The target is a bacterial periplasmic divalent cation tolerance protein: MSSPPPLRLLFSTCPDPASAARIAQVLVEERLAACVSRLPGVHATYRWQDVVEQAEEVLLLIKTAADRIPALQQRLCELHPFDLPELIELEVAGGLPAYLQWVYAETREEP

The starting binder is a 125-residue nanobody (VHH): DVQLVESGGGLVQPGGSLRLSCAASGRISSSYTYGWFRQAPGKAREFVVAISAYGITYDAVSLEGRFTISRDNAKNTVYLQINSLRPEDTAVYYCASYKSGFKGRKDLPEEYDYWGQGTLVTVSS

Predicted structure:
């Protein structure tokens, strides 16, 4: 391969392990993501209505291809219990070529 | 204060469809999350579907997409479209709301500050 496929790493957070597990399952089953890692024990600190608040959450690390992002965003919002779900996107600058190719291959719409 | 009035309940046949309405008071509805809950006789109140002020919807997985929420901010009205009605959908349906948060849980009744009186939906068996 002369260049890596256009891949993305996305971060989202969930209020509990059950919602995180459901989102991860659906995104992979529907080939919107190749892999979703779930990291418990995340403590968020944020300001809301001029009060600094704390929350305990599960972080999702979502590996996918750039061309899947619009559908992934829509689907994640449908599955997410928060009023405003967190979803931020990072470019993948490179990586192990076989792994990057696997991410691309597993996010094609065809079975 | 937000006042909520549901309408559109009634007797329907299995397989039919029904649209419930929830009229909200005043100019506040655009900043609020609206949810529909239901309670069958002798059962706990259960979450059906909600829409946040950000336009993000969330529905109960067990209802398999048969329930759709929409809102008309110009009319301060929220709708619940119920399709493929089944006898087990018989319940009093409640519209509820709270001021949308950042990490508010649309599926938890404890989040909701304002509740309507309910409208009865009966699906013949």
């Amino acid at each position: 391969m002369s260049s890596p496929p256009p891949l993305r790493l996305l971060f989202s957070t969930c209020p509990d392990p059950a919602s995180a597990a459901r989102i991860a399952q659906v995104l992979v089953e529907e080939r919107l993501a190749a892999c979703v890692s779930r990291l418990p024990g995340v403590h968020a600190t944020y300001r809301w209505q001029d009060v600094v608040e704390q929350a305990e959450e599960v972080l999702l690390l979502i590996k996918t291809a750039a061309d899947r992002i619009p559908a992934l965003q829509q689907r994640l919002c449908e599955l997410h219990p928060f009023d405003l779900p967190e979803l931020i996107e990072l470019e993948v600058a490179g990586g192990l070529p076989a792994y990057l190719q696997w991410v691309y291959a597993e996010t094609r719409e065809e079975p | 204060d937000v006042q909520l009035v549901e309408s559109g309940g009634g007797l329907v046949q299995p397989g039919g469809s029904l649209r419930l309405s929830c009229a909200a008071s005043g100019r506040i509805s655009s900043s609020y999350t609206y949810g529909w809950f239901r309670q069958a006789p002798g059962k706990a109140r259960e979450f059906v579907v909600a829409i946040s002020a950000y336009g993000i919807t969330y529905d109960a997985v067990s209802l398999e997409g048969r329930f759709t929420i929409s809102r008309d901010n110009a009319k301060n009205t929220v709708y619940l479209q119920i399709n493929s009605l089944r006898p087990e959908d018989t319940a009093v349906y409640y519209c509820a709301s709270y001021k949308s948060g950042f990490k508010g849980r649309k599926d938890l009744p404890e989040e909701y500050d304002y509740w309507g009186q309910g409208t009865l939906v009966t699906v013949s068996s």

The site centres on a target loop running from His80 to Pro85, with Asp83 in the middle. Around it lie the end of a helix (Cys77 to Leu79), strand residues Tyr46, Trp48 and Glu57, and another loop carrying Pro15 and Asp16. All three of the nanobody's CDRs reach Asp83. Numbering runs sequentially along each chain and follows no antibody scheme.

Every structure and binding outcome here is a computational prediction, and none has been measured in the lab. Each trial is made on the best design so far, which I call the baseline.

## Trial 1: K106E

Carrying K106E, the binder is predicted to bind less well than the baseline. Lys106, in CDR3, hydrogen-bonds to the backbone of the target's His80, Pro81 and Phe82 and rests against Asp83. Glu106 keeps the main-chain bond to Pro81 and the packing, but a carboxylate cannot donate to backbone carbonyls as lysine does, and it puts negative charge beside Asp83.

The neighbours shift too: the binder's Thr33 loses its hydrogen bond to Asp83 and Tyr98 stops packing there, although Gly104 gains a bond to it. The missing donor is a likely cause of the drop, and Lys106 stays.

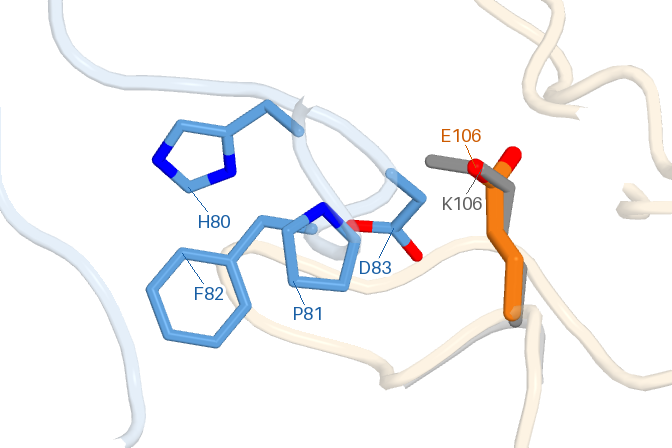
K106E beside target residues His80, Pro81, Phe82 and Asp83, with the old side chain in gray, the new one in orange and the target in blue. These views use one predicted model apiece and draw its polar contacts as dashes; some don't hold up in repeat predictions, and the text doesn't count them.

## Trial 2: S52K/F102R

The predicted affinity of S52K/F102R comes out far behind the baseline. Ser52 in CDR2 fits against the target's Asp83 and bonds to its backbone, while Phe102 in CDR3 lies on Tyr46, Trp48 and Leu84. The variant has no reliable docked structure, so there are no new contacts to read. Lysine may be too long for the serine's space, and arginine brings charge to a hydrophobic patch. Either could be responsible, and neither is kept.

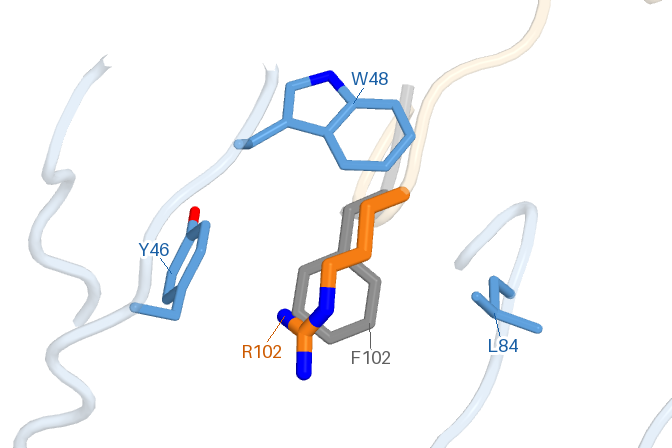
F102R with target residues Tyr46, Trp48 and Leu84.

## Trial 3: Y54I/Y58R

Y54I/Y58R is judged far worse than the baseline in modelled binding. Both tyrosines belong to CDR2, with Tyr54 covering the target's Asp83 and Leu84, and Tyr58 covering Leu79, His80 and Pro81. The pair trades these flat rings for a branched aliphatic group and a long cation, and the binder can no longer be placed with confidence. Lost packing is plausible, but I can't assign it to one position.

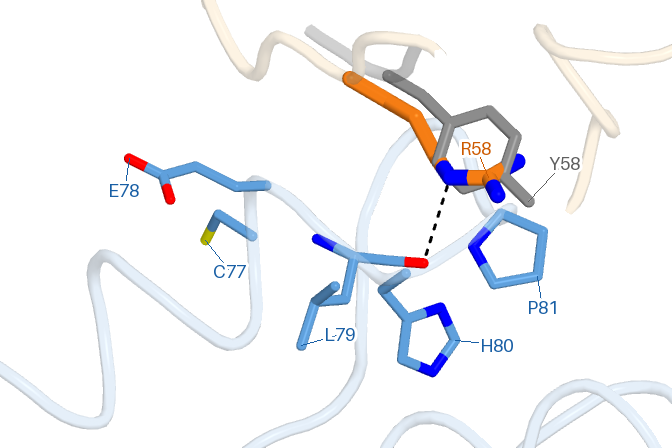
Y58R with the target stretch from Cys77 to Pro81.

## Trial 4: Y58F

Y58F is predicted to be binding-neutral. Phe58 sits on the same target residues as the tyrosine: Leu79, His80 and Pro81. Since only the hydroxyl has gone, that group appears to contribute little. With nothing gained, the baseline keeps Tyr58.

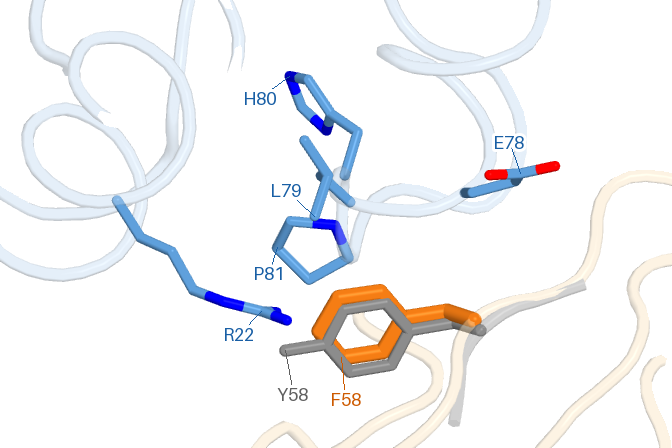
Y58F with target residues Arg22, Glu78, Leu79, His80 and Pro81.

## Trial 5: Y58F/K106G

With Y58F/K106G, predicted binding goes down sharply. No dependable pose emerges, but Y58F was harmless alone, so the evidence points to K106G. Glycine removes the whole side chain that reached the backbone of the target's His80 to Phe82 and leaned on Asp83. It may also loosen CDR3 just where the main chain has to meet Pro81.

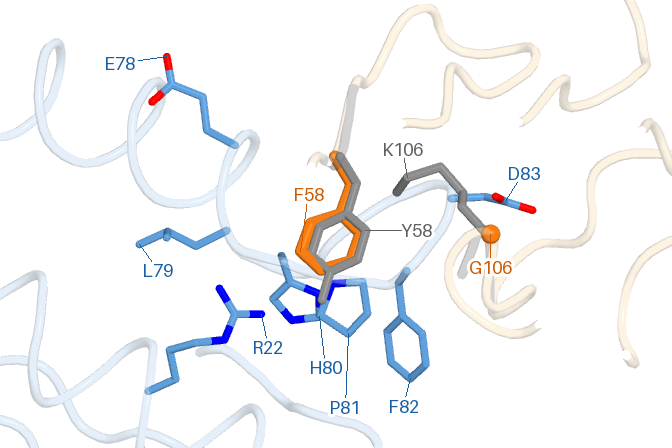
Y58F/K106G with target residue Arg22 and the stretch from Glu78 to Asp83.

## Trial 6: Y98E

Carrying Y98E, the binder is impaired in predicted binding. Tyr98 in CDR3 both packs against the target's Asp83 and hydrogen-bonds to it. The glutamate variant's position on the target is uncertain, but the chemistry suggests an explanation: a donor has become an acid that would repel its former partner. Tyr98 remains.

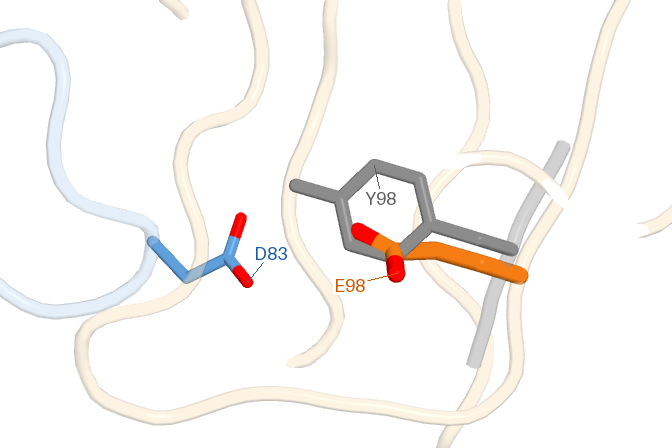
Y98E with the target's Asp83.

## Trial 7: G104R/K106R

The computed affinity of G104R/K106R comes out about even with the baseline. Arg104, in CDR3, retains the glycine's main-chain bond to the target's Asp83, so there seems to be room for a side chain here. Arg106 still bonds to the backbone of His80, keeps the main-chain link to Pro81 and packs on Asp83, though it misses Phe82.

In CDR2, Ser52 loses its bond to Asp83 and Ile56 comes away from Leu84 and Pro85. A long, positive donor looks acceptable at 106, at least in this pairing, but the baseline is unchanged.

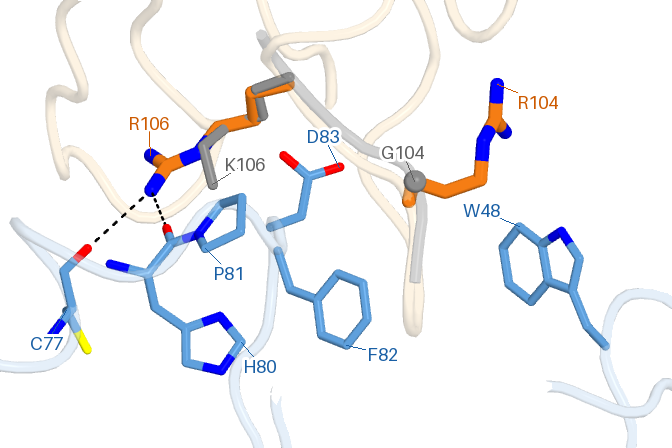
G104R/K106R with target residues Trp48, Cys77, His80, Pro81, Phe82 and Asp83.

## Trial 8: T33K/Y58T/R105W

Modelled binding for T33K/Y58T/R105W is judged much worse than the baseline. In the baseline, Thr33 of CDR1 hydrogen-bonds to the target's Asp83, and Tyr58 lies over Leu79 to Pro81. Arg105 of CDR3 packs against Pro15, Pro81 and Phe82 and forms a salt bridge with Asp16.

Lysine could crowd the Asp83 site, threonine has less reach than tyrosine, and tryptophan cannot make a salt bridge. Without a trustworthy complex, these possibilities can't be separated.

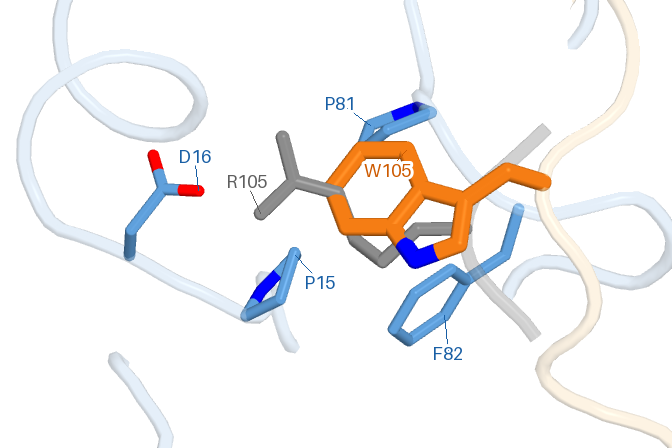
R105W with target residues Pro15, Asp16, Pro81 and Phe82.

## Trial 9: K106V

K106V is a large predicted loss for binding. Valine is short and branched, with no side-chain donor for the backbone of the target's His80 to Phe82, and the binder finds no convincing pose. It fares worse than glutamate did, so charge alone can't explain this position. My reading is that length matters as well: Glu106 could still lean on Asp83, while lysine and arginine offer both reach and hydrogen bonding.

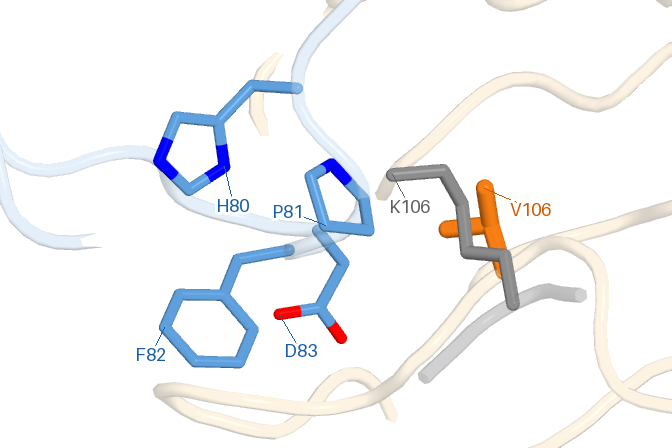
K106V with target residues His80, Pro81, Phe82 and Asp83.

## Trial 10: R105S

Predicted binding goes down with R105S. Ser105 only grazes the target's Pro15, Pro81 and Phe82, and the salt bridge to Asp16 disappears. Arginine seems to do two jobs, laying its long side chain along those rings and delivering a positive tip to the acid. Serine gives up both at once, so their shares are unknown. Arg105 stays.

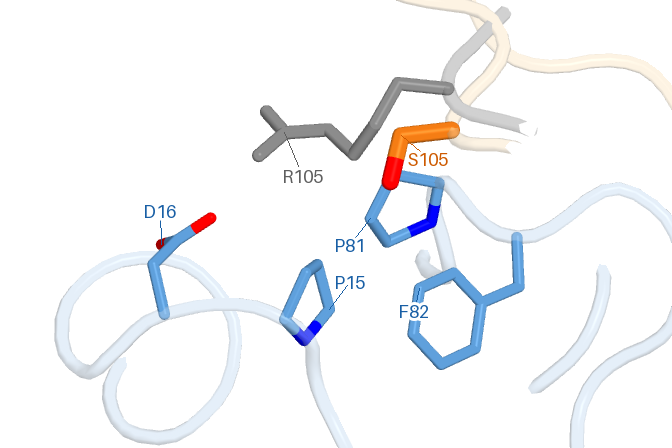
R105S with target residues Pro15, Asp16, Pro81 and Phe82.

## Trial 11: S100R/G104T

Carrying S100R/G104T, the binder is improved in predicted binding. Both changes are in CDR3. Arg100, like the serine before it, only brushes the target's Trp48 and Asp83, and Thr104 makes the same main-chain bond to Asp83 as glycine. The contacts therefore don't explain the gain. Threonine might steady the loop, or arginine might add longer-range attraction to an acidic site. Both changes enter the baseline.

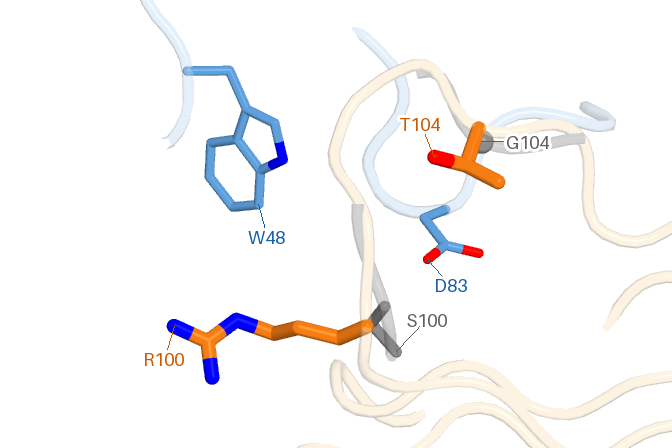
S100R/G104T with target residues Trp48 and Asp83.

## Trial 12: Y58Q

The predicted affinity of Y58Q comes out ahead of the new baseline. Gln58 keeps contact with the target's His80 and Pro81 and shifts from Leu79 toward Glu78. Next door, the binder's Asp59 gains a main-chain hydrogen bond with Glu78.

Tyrosine and phenylalanine behaved alike here, so perhaps replacing the rigid ring with a slimmer, flexible side chain lets this edge of CDR2 settle against the end of the helix. Gln58 is carried forward.

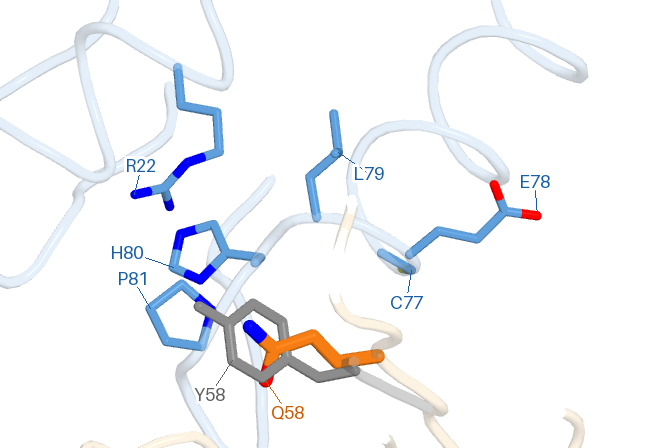
Y58Q with target residue Arg22 and the stretch from Cys77 to Pro81.

## Trial 13: Q58D/R100I/R105H

Q58D/R100I/R105H is judged far below the baseline in computed binding. Its pose is too uncertain to interpret. Asp58 would put an acid near the target's Glu78, and Ile100 removes a positive charge from the rim. His105 is shorter than arginine and mostly neutral, making it a poor partner for Asp16. That last point agrees with R105S, but any of the changes could contribute, and all are dropped.

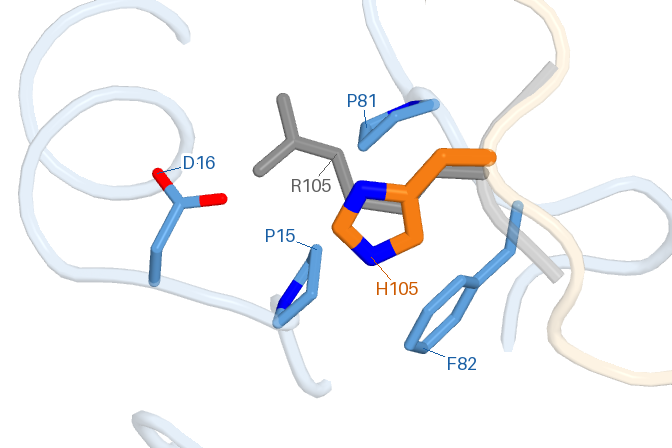
R105H with target residues Pro15, Asp16, Pro81 and Phe82.

## Trial 14: A53G/Y54F/F102L

A53G/Y54F/F102L is a predicted gain for binding. Position 53 in CDR2 makes no lasting contact as either alanine or glycine. Phe54 keeps the tyrosine's packing on the target's Asp83 and Leu84 and now reaches Trp48 too. Leu102 covers Tyr46, Trp48 and Leu84 as phenylalanine did, keeping the main-chain bond to Leu84 but losing one that the baseline makes to Asp83.

The two hydrophobic side chains may share this patch more snugly, perhaps helped by a more flexible turn at 53. None is tested alone, and they join the baseline together.

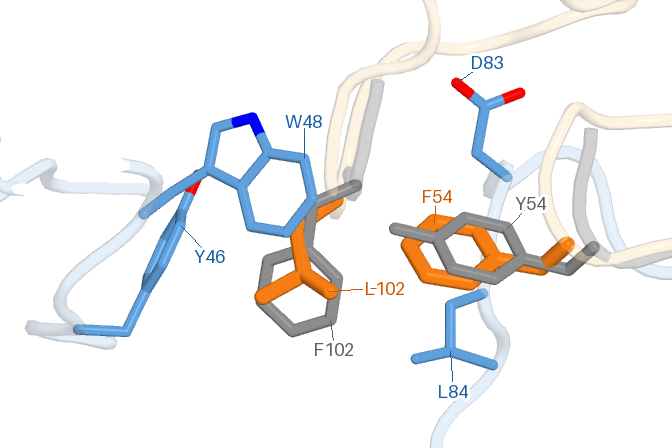
Y54F and F102L with target residues Tyr46, Trp48, Asp83 and Leu84.

## Trial 15: S31G/Y98H

With S31G/Y98H, predicted binding stays about where it is. Position 31 in CDR1 has no steady contact before or after. His98 preserves the hydrogen bond to the target's Asp83 but no longer packs against it. The binder's Thr33 and Lys106 gain packing there, while Leu102 loses its main-chain bond to Leu84. Set beside Y98E, this suggests that hydrogen bonding at 98 matters more than the particular ring. Neither change is adopted.

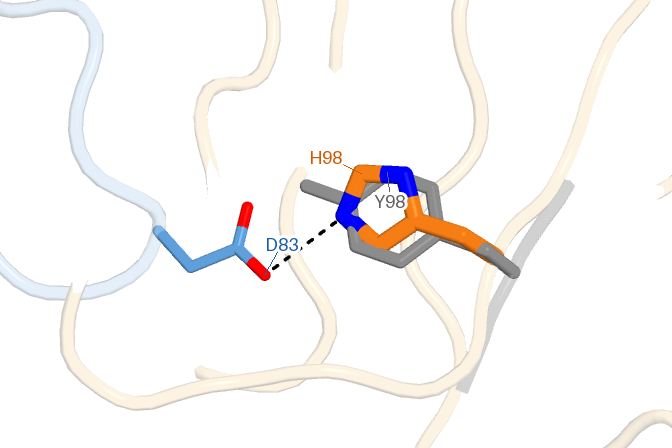
Y98H with the target's Asp83.

## Trial 16: K99E/T104K

Carrying K99E/T104K, the binder is essentially unchanged in predicted binding. Lys99 in CDR3 only skims the target's Gln49, and Glu99 has no consistent contact. Lys104 holds the same main-chain bond to Asp83 as glycine, arginine and threonine, although Leu102 loses its bond to Leu84. Both positions seem tolerant, unless opposite effects are cancelling. The baseline stands.

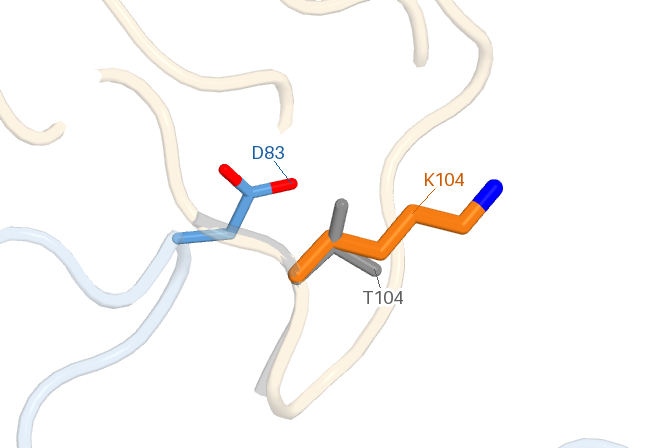
T104K with the target's Asp83.

## The final design

The best design overall comes from trial 14 and carries A53G/Y54F/Y58Q/S100R/F102L/G104T: DVQLVESGGGLVQPGGSLRLSCAASGRISSSYTYGWFRQAPGKAREFVVAISGFGITQDAVSLEGRFTISRDNAKNTVYLQINSLRPEDTAVYYCASYKRGLKTRKDLPEEYDYWGQGTLVTVSS

It is predicted to bind far better than the starting nanobody, and its interface is modelled with confidence.

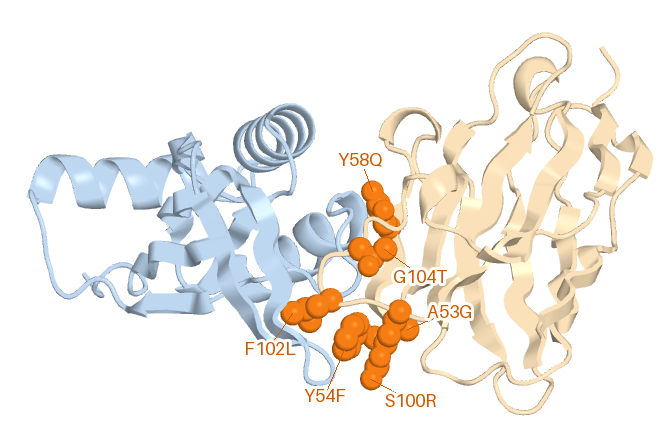
The final complex, with the target in pale blue, the binder in pale orange and side chains that differ from the start as orange spheres.

## What this target wants

The predictions favor a binder that surrounds the target's Asp83 with hydrogen bonds, here from Thr33, Ser52, Tyr98 and the main chain at 101 and 104. Histidine appears workable at 98, and position 104 accepts varied side chains.

They also favor long, positive side chains in CDR3. Lys106 bonds to the backbone of the target's His80 to Phe82, and Arg105 pairs with Asp16 while packing on Pro15, Pro81 and Phe82. The binder's Lys103 pairs with Glu57, though no trial tests it.

The target's Tyr46, Trp48 and Leu84 patch is best served by hydrophobic residues, here Phe54 and Leu102. At 58, glutamine is preferred to tyrosine, and it comes with a main-chain bond from the binder's Asp59 to the target's Glu78, despite their like charges.

What the predictions discourage is an acid at 98 or 106, or a short side chain at 105 or 106. Long cations at 33, 52, 58 or 102 also deserve caution, although they appear only in combinations that fared badly and are never tested alone.